# Minibinder mutations against a type I restriction modification specificity protein

The target is a bacterial type I restriction modification DNA specificity domain-containing protein.

Target sequence: MLSLSYGKIKRKNIDTTGGLLPESFNGYNIIEANDIVLRLTDFQNDHKSLRVGLAAERGIVTSVYLTIRNRSTSLAKYLYYYLHSFDIAKGFYGMGAGVRQGLNWDGMKWLKILTSPQTEQQQIANFLDPECSRIDAVIEQTRASIEEYKKLKQAVITQAVTKGIRPNRSMKDSGIERIREIPEDWQISKIKYIAKFQPSCDTSKLTKNSEITYTSMEYIKI

Starting minibinder: QHLQATDEMRQIFRRISQQHIAAWKNSRDNSPRALRRLLARLFALGRFLGMPREETAEILREAYNS

Predicted starting complex, target first:
């Protein structure tokens, strides 16, 4: 089973019902490669999700999604990129989806599409495919790199607070399994001898003209 | 005033180096100048982590040849 999630069509395990395939796929639509899948629901509650996906393979999707099939192969990818651009511009929100919170084919079928000659549409799609693929690869590589730098930051902090920042120090067993050795001139204490509990501030005396510095946890460095 | 690289830090640095060098190889702007700047930054990071320069160079060579 394929699903559209945040502008991407992803494979899902169809064995979600305990290991048996259903005898029928009522409530599902069969899609082919290059079909366009649209999630045109929940406009009022979801303002950030991308709603247009291009099918990479044959599969099934929930009938809640609107599935369209291009009349020619050359139009498939061009139409996808056009609808993707329209989705980014929040175009679907302006198509009479106010109180209904969704669109169906009757609301969708008259959408105006810019149409260049078919050969130019294919040239545009042929240009966009590799360029967007390169950009997507850079996005994923960047995400992976950020995660590794986060791990490195944690490892650096841990070493500094358990082993110090000087080379070639004499070390001793801390008696703490997770930490093991610490600098010989360090001591083990308890937090009550280093810090005091600070209860919450009583804010009942503040007025709208009171000035007080507010600091959220995301701005405090440890 | 220097860290001493642990095995965990070395493995993280190896993955970071592989990711950056692979990104440079696949970039439209994969110039030798861009590579030199990248390697300078990675050598600086290796030095900060307390790795001998020779160890850093070996890791970067492996990443380039992968």
């Amino acid at each position: 089973m394929l699903s559209l999630s945040y502008g991407k069509i992803k494979r899902k395990n169809i064995d979600t019902t305990g290991g048996l395939l259903p005898e029928s796929f009522n409530g599902y639509n069969i899609i082919e490669a290059n079909d366009i899948v649209l999630r045109l629901t929940d406009f009022q509650n979801d303002h950030k999700s991308l709603r247009v996906g291009l099918a990479a393979e044959r599969g099934i999707v929930t009938s809640v999604y609107l599935t369209i099939r291009n009349r020619s192969t050359s139009l498939a990818k061009y139409l996808y990129y056009y609808l993707h651009s329209f989705d980014i511009a929040k175009g679907f929100y302006g198509m009479g989806a106010g109180v209904r919170q969704g669109l169906n084919w009757d609301g969708m079928k008259w959408l105006k599409i810019l149409t260049s000659p078919q050969t130019e549409q294919q040239q545009i799609a042929n240009f966009l495919d590799p360029e967007c693929s390169r950009i997507d690869a850079v996005i994923e590589q960047t995400r992976a790199s950020i995660e590794e730098y986060k791990k490195l930051k944690q490892a650096v902090i841990t070493q500094a607070v358990t082993k110090g920042i000087r080379p070639n120090r004499s070390m001793k067993d801390s008696g703490i399994e997770r930490i093991r050795e610490i600098p010989e001139d360090w001591q083990i204490s308890k937090i009550k001898y280093i810090a005091k509990f600070q209860p919450s501030c009583d804010t009942s005396k503040l007025t709208k003209n009171s000035e007080i510095t507010y600091t959220s946890m995301e701005y405090i460095k440890i | 005033q220097h860290l001493q690289a642990t095995d965990e830090m070395r493995q993280i640095f190896r993955r970071i180096s592989q990711q950056h060098i692979a990104a440079w190889k696949n970039s439209r702007d994969n110039s030798p100048r861009a590579l030199r700047r990248l390697l300078a930054r990675l050598f600086a990071l290796g030095r900060f982590l307390g790795m001998p320069r020779e160890e850093t160079a070996e890791i970067l060579r492996e990443a380039y040849n992968s």

Every structure and binding outcome here is a computed prediction, and nothing has been measured.

## The binder's second helix

Problem 1. Is R41Q with L45F predicted to be beneficial, detrimental or neutral?

Solution. Detrimental, so the starting sequence remains the working design. Binder Leu45 rests against target Leu152, while binder Arg41 has no consistent partner. The mutant has no reliable pose. A bulky phenylalanine may crowd Leu152, but this step cannot separate the mutations.

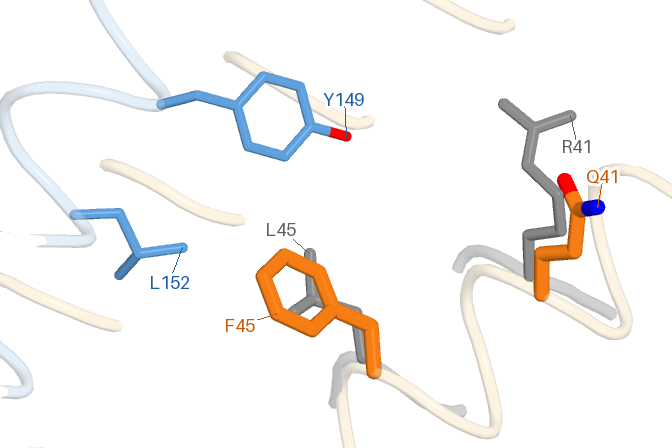
L45F and R41Q near target Tyr149 and Leu152, with old side chains gray, new ones orange and target residues blue. Here and below, any dashes link polar atoms that lie close in one sampled model; a bond that most other predictions lack is treated as absent in the text.

Problem 2. Before F48L goes on an order sheet, is it expected to hurt binding?

Solution. Yes, predicted binding suffers, and the mutation is dropped. Binder Phe48 lies against target Val156, and with leucine the complex cannot be placed confidently. In this sequence, the interface may depend on the larger ring's reach.

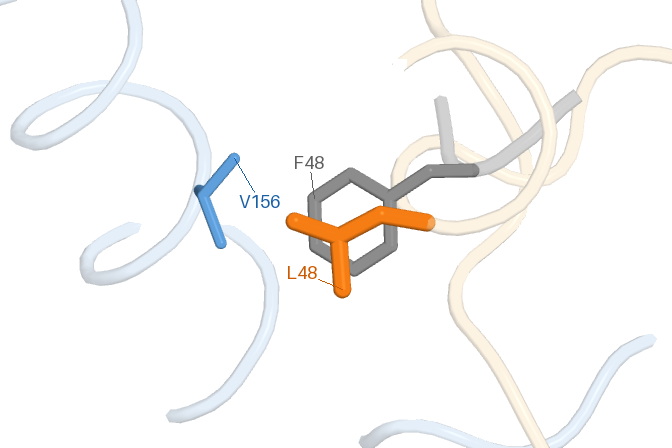
F48L beside target Val156.

## The first helix and its flanking loops

Problem 3. Is I12W with R28E bad news for predicted binding?

Solution. Yes, computed binding falls, and neither is kept. Binder Ile12 nestles against target Lys151 and Leu152. Binder Arg28, in a loop, forms a salt bridge with target Glu131, though it also touches the like-charged Arg134. No dependable pose remains. Tryptophan could be too large, or the new glutamate could repel Glu131.

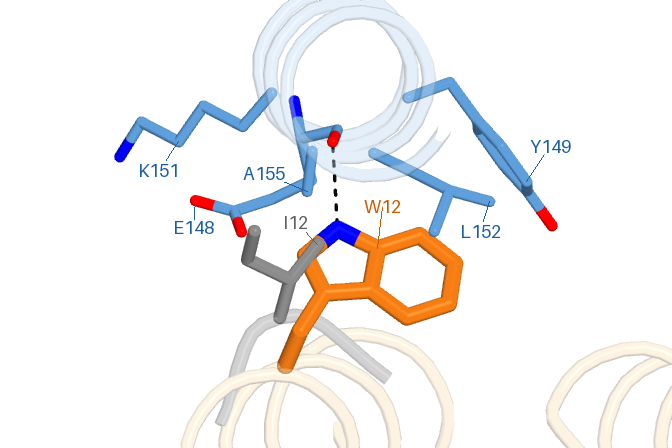
I12W among target Glu148, Tyr149, Lys151, Leu152 and Ala155.

Problem 4. Would dropping Q19R from a panel mean missing a better predicted binder?

Solution. No, it is predicted to bind about the same, and the working design stands. Binder Gln19 touches target Ala144 and Ser145, whereas arginine touches only Ala144. The position seems to tolerate another long polar side chain without profiting from its charge.

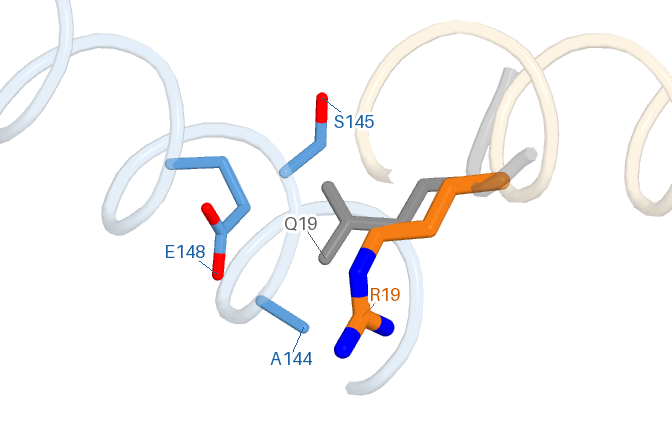
Q19R near target Ala144, Ser145 and Glu148.

Problem 5. Which predicted label fits Q4Y with M9Y: beneficial, detrimental or neutral?

Solution. Detrimental, and both are discarded. The backbone of binder Gln4, in the N-terminal loop, hydrogen-bonds to target Gln159. Binder Met9 fits against target Ala155, Val156 and Gln159. With the tyrosines, the pose becomes uncertain. A rigid ring may fit poorly where flexible methionine sits, though either mutation could be responsible.

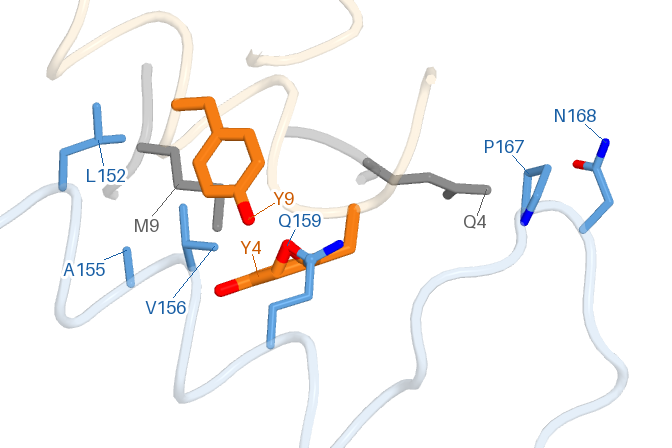
M9Y and Q4Y with target Leu152, Ala155, Val156, Gln159, Pro167 and Asn168.

Problem 6. Before ordering R28L with F48L, should we expect them to hurt binding?

Solution. Yes, modelled binding declines, and the working design is unchanged. Leucine cannot reproduce binder Arg28's salt bridge to target Glu131, and the ring that meets target Val156 is also gone. No trustworthy pose emerges. F48L alone does the same in step 2, so this says little about position 28.

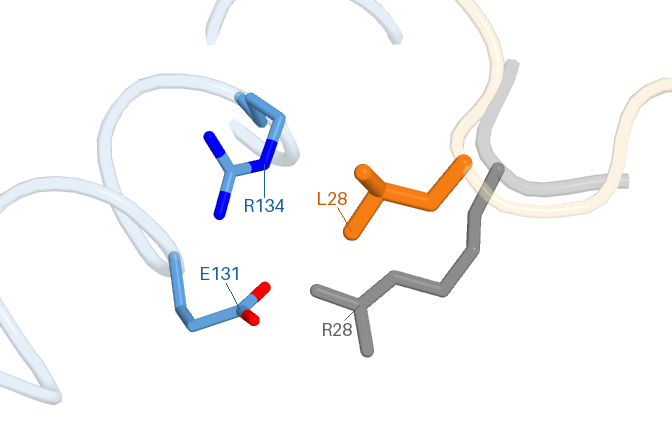
R28L near target Glu131 and Arg134.

## Around the target's Tyr149

Problem 7. Does H20E with R28S spell trouble for predicted binding?

Solution. No, predicted binding rises, and this becomes the working design. Binder His20 hydrogen-bonds to target Tyr149. Glutamate keeps that bond and also nestles against Tyr149 and Ser145. Binder Ser28 has no regular partner, giving up both the Glu131 salt bridge and the like-charge encounter with Arg134.

Elsewhere, binder Leu3 reaches target Phe127, binder Gln4 bonds to the backbone of target Asn168, and binder Gln19 bonds to target Ser145. The binder appears to settle differently, and neither mutation can claim sole credit.

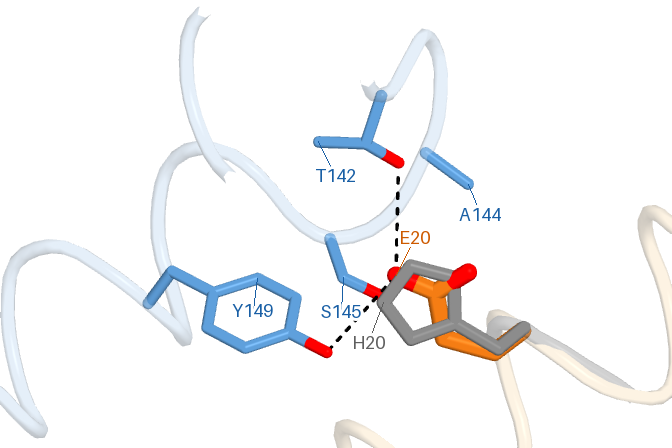
H20E near target Thr142, Ala144, Ser145 and Tyr149, with the old binder laid onto the new pose.

Problem 8. Would leaving out E20Q mean overlooking a better predicted binder?

Solution. No, computed binding drops sharply, so Glu20 stays. Glutamine loses the hydrogen bond to target Tyr149 and only grazes that residue and Ser145. The binder's Leu3 and Gln4 lose their new contacts, and its Arg41 loses a bond to Tyr149 present in the working design. Glutamine and glutamate are similar in size, so the charged carboxylate, a stronger hydrogen-bond acceptor, probably matters.

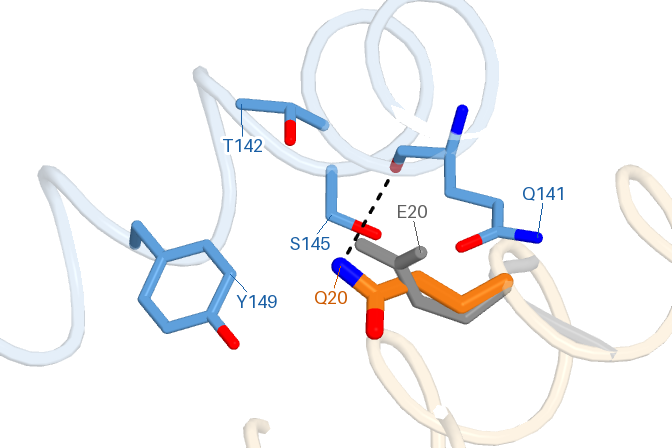
E20Q near target Gln141, Thr142, Ser145 and Tyr149, with the old binder laid onto the new pose.

Problem 9. Is the predicted effect of I16T with E20A beneficial, detrimental or neutral?

Solution. Strongly detrimental, and neither is carried forward. Binder Ile16 lies against target Glu148 and Tyr149, beside binder Glu20's hydrogen bond. The mutant cannot be positioned reliably. Threonine offers less nonpolar surface and alanine has no carboxylate, so both could contribute.

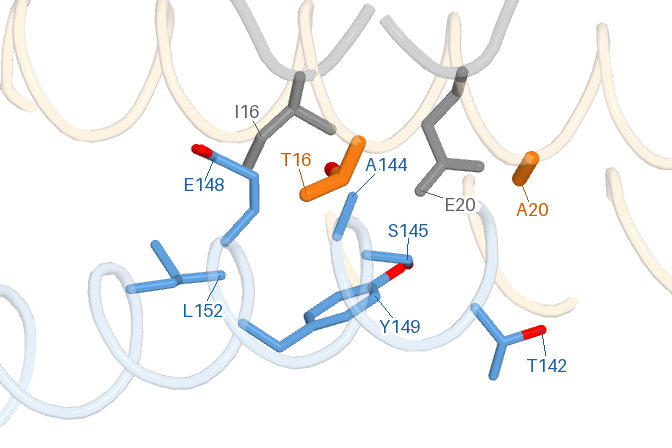
I16T and E20A with target Thr142, Ala144, Ser145, Glu148, Tyr149 and Leu152.

Problem 10. Before R41Q is ordered on its own, is it expected to hurt binding?

Solution. No, it is predicted to help, and it joins the working design. Binder Arg41, on the second helix, now touches target Val138 and bonds to Tyr149, whereas glutamine makes no lasting contact. Binder Leu45 gains contact with Tyr149. Binder Glu20 trades its Tyr149 bond for one to target Ser145, which binder Gln19 releases.

Removing the long arginine may let its neighbors fit better. The result also casts suspicion on L45F in step 1, although the surrounding sequence differs.

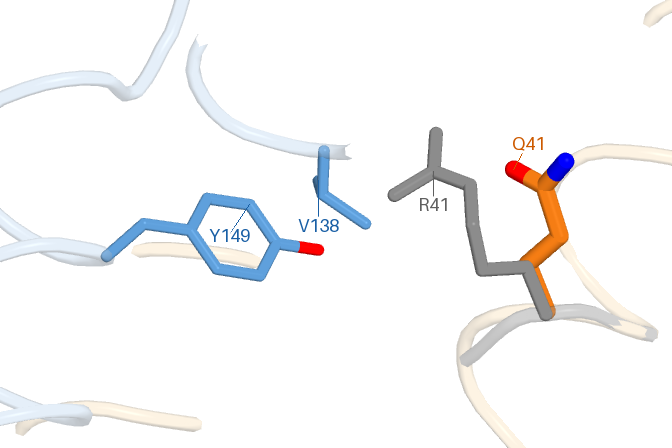
R41Q near target Val138 and Tyr149.

## The packing faces of both helices

Problem 11. Is I12R with E20K bad news for modelled binding?

Solution. Yes, predicted binding falls steeply, and both are rejected. Like isoleucine, binder Arg12 touches target Lys151 and Leu152. It adds a salt bridge to Glu148 but brings positive charge near Lys151. Binder Lys20 loses glutamate's hydrogen bonds to target Thr142 and Ser145, and the binder's Leu3 and Phe48 both leave target Phe127. Step 8 makes the lost carboxylate a plausible cause, but Arg12 may share the blame.

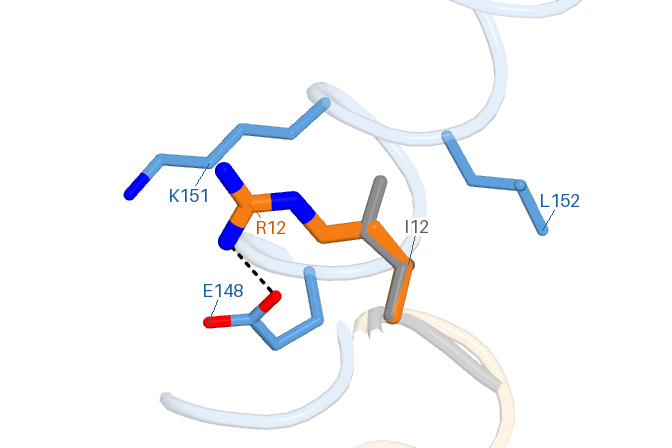
I12R near target Glu148, Lys151 and Leu152, with the old binder laid onto the new pose.

Problem 12. If I12L is cut from the panel, is a better predicted binder lost?

Solution. No, expected binding declines, so Ile12 stays. Both side chains meet target Glu148, Lys151 and Leu152. Binder Leu45 loses target Tyr149, but other contacts appear, including binder Met9 with target Leu152. The contacts do not clearly explain the decline. Isoleucine's branching may simply fit better.

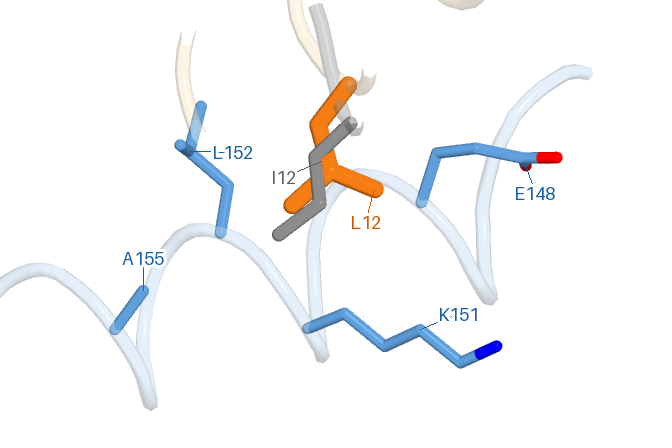
I12L among target Glu148, Lys151, Leu152 and Ala155.

Problem 13. Does F48Y come out beneficial, detrimental or neutral in the prediction?

Solution. Strongly detrimental, and it is set aside. In the working design, binder Phe48 sits against target Phe127, Glu131 and Val156. Tyrosine merely brushes Val156, and binder Leu3 loses target Gln159. The added hydroxyl may be too bulky or too polar for this largely hydrophobic patch.

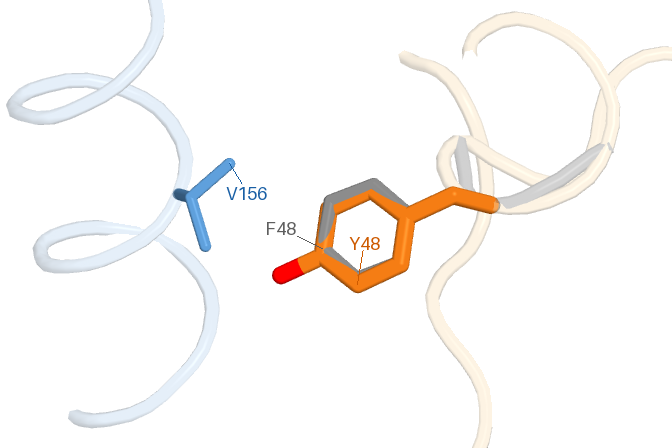
F48Y beside target Val156, with the old binder laid onto the new pose.

Problem 14. Before I16L with L42I goes on order, should we expect weaker binding?

Solution. Yes, predicted binding suffers, and the working design holds. Binder Ile16 contacts target Ser145, Glu148, Tyr149 and Leu152. Leucine keeps Glu148 and Tyr149 and makes a backbone hydrogen bond to Ser145, but loses Leu152. Binder Leu42's faint touch on Tyr149 disappears with isoleucine. Poorer packing at 16 is plausible, though the mutations are not tested separately.

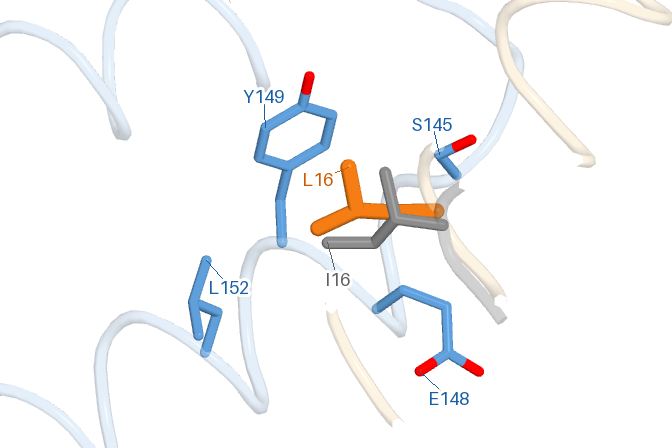
I16L among target Ser145, Glu148, Tyr149 and Leu152.

Problem 15. Is F48L, made in the current working design, bad news for predicted binding?

Solution. No, computed binding rises, and the mutation is kept. Binder Leu48 retains target Phe127 and Glu131 while giving up Val156. Binder Leu3 gains target Ala160, binder Gln19 bonds to target Ser145 again, and binder Glu20 moves from Ser145 back to Tyr149. Binder Met9 loses Val156.

The same mutation hurts the prediction in step 2, when Val156 is the ring's only partner. The intervening mutations seem to seat the binder so that a smaller hydrophobic side chain suits this position.

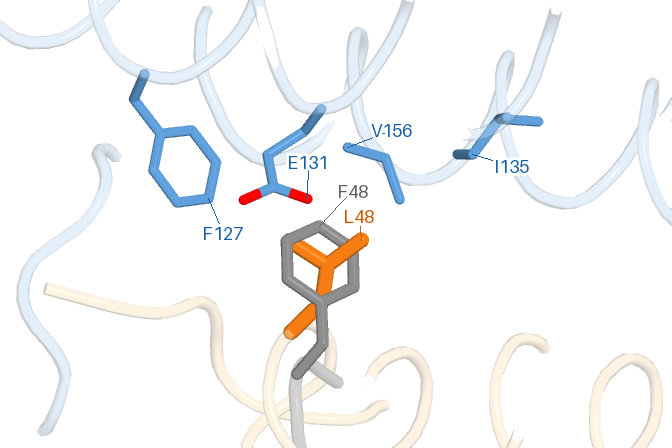
F48L among target Phe127, Glu131, Ile135 and Val156.

## What the target asks of a binder

The best design carries H20E, R28S, R41Q and F48L. It has a confidently modelled interface and is predicted to bind far better than the start.

Final sequence: QHLQATDEMRQIFRRISQQEIAAWKNSSDNSPRALRRLLAQLFALGRLLGMPREETAEILREAYNS

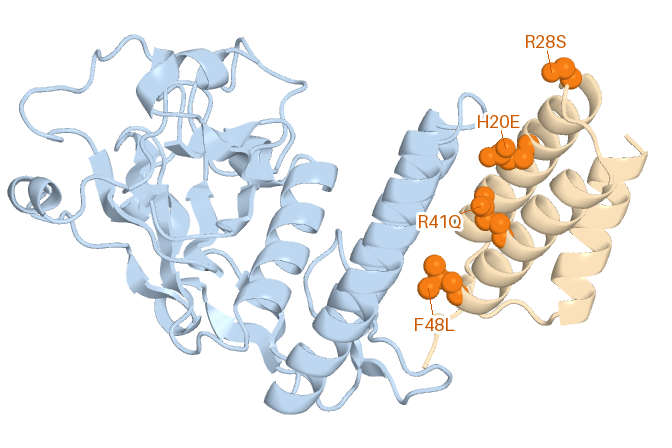
The final complex, with the target pale blue, the binder pale orange and side chains that differ from the start as orange spheres.

The predictions favor aliphatic side chains around target Tyr149 and Leu152, supplied by binder Ile12, Ile16, Leu45 and Leu49. Binder Leu3 and Leu48 cover target Phe127, and binder Met9 meets target Ala155 and Gln159. The binder's N-terminal loop adds hydrogen bonds to target Gln159, Ile165 and Asn168.

Among polar binder positions, they favor glutamate at 20, within reach of target Thr142 and Tyr149, and glutamine over arginine at 41. Arg15 keeps a salt bridge to target Glu148, though its importance is untested. Position 19 tolerates arginine in the starting design, and the salt bridge from 28 is dispensable alongside Glu20.

The predictions disfavor glutamine at binder position 20, leucine at 12 and tyrosine at 48. Larger aromatics at 4, 9, 12 and 45 also fare poorly, though only in paired mutations. At 48, they favor leucine only once the other retained mutations are in place.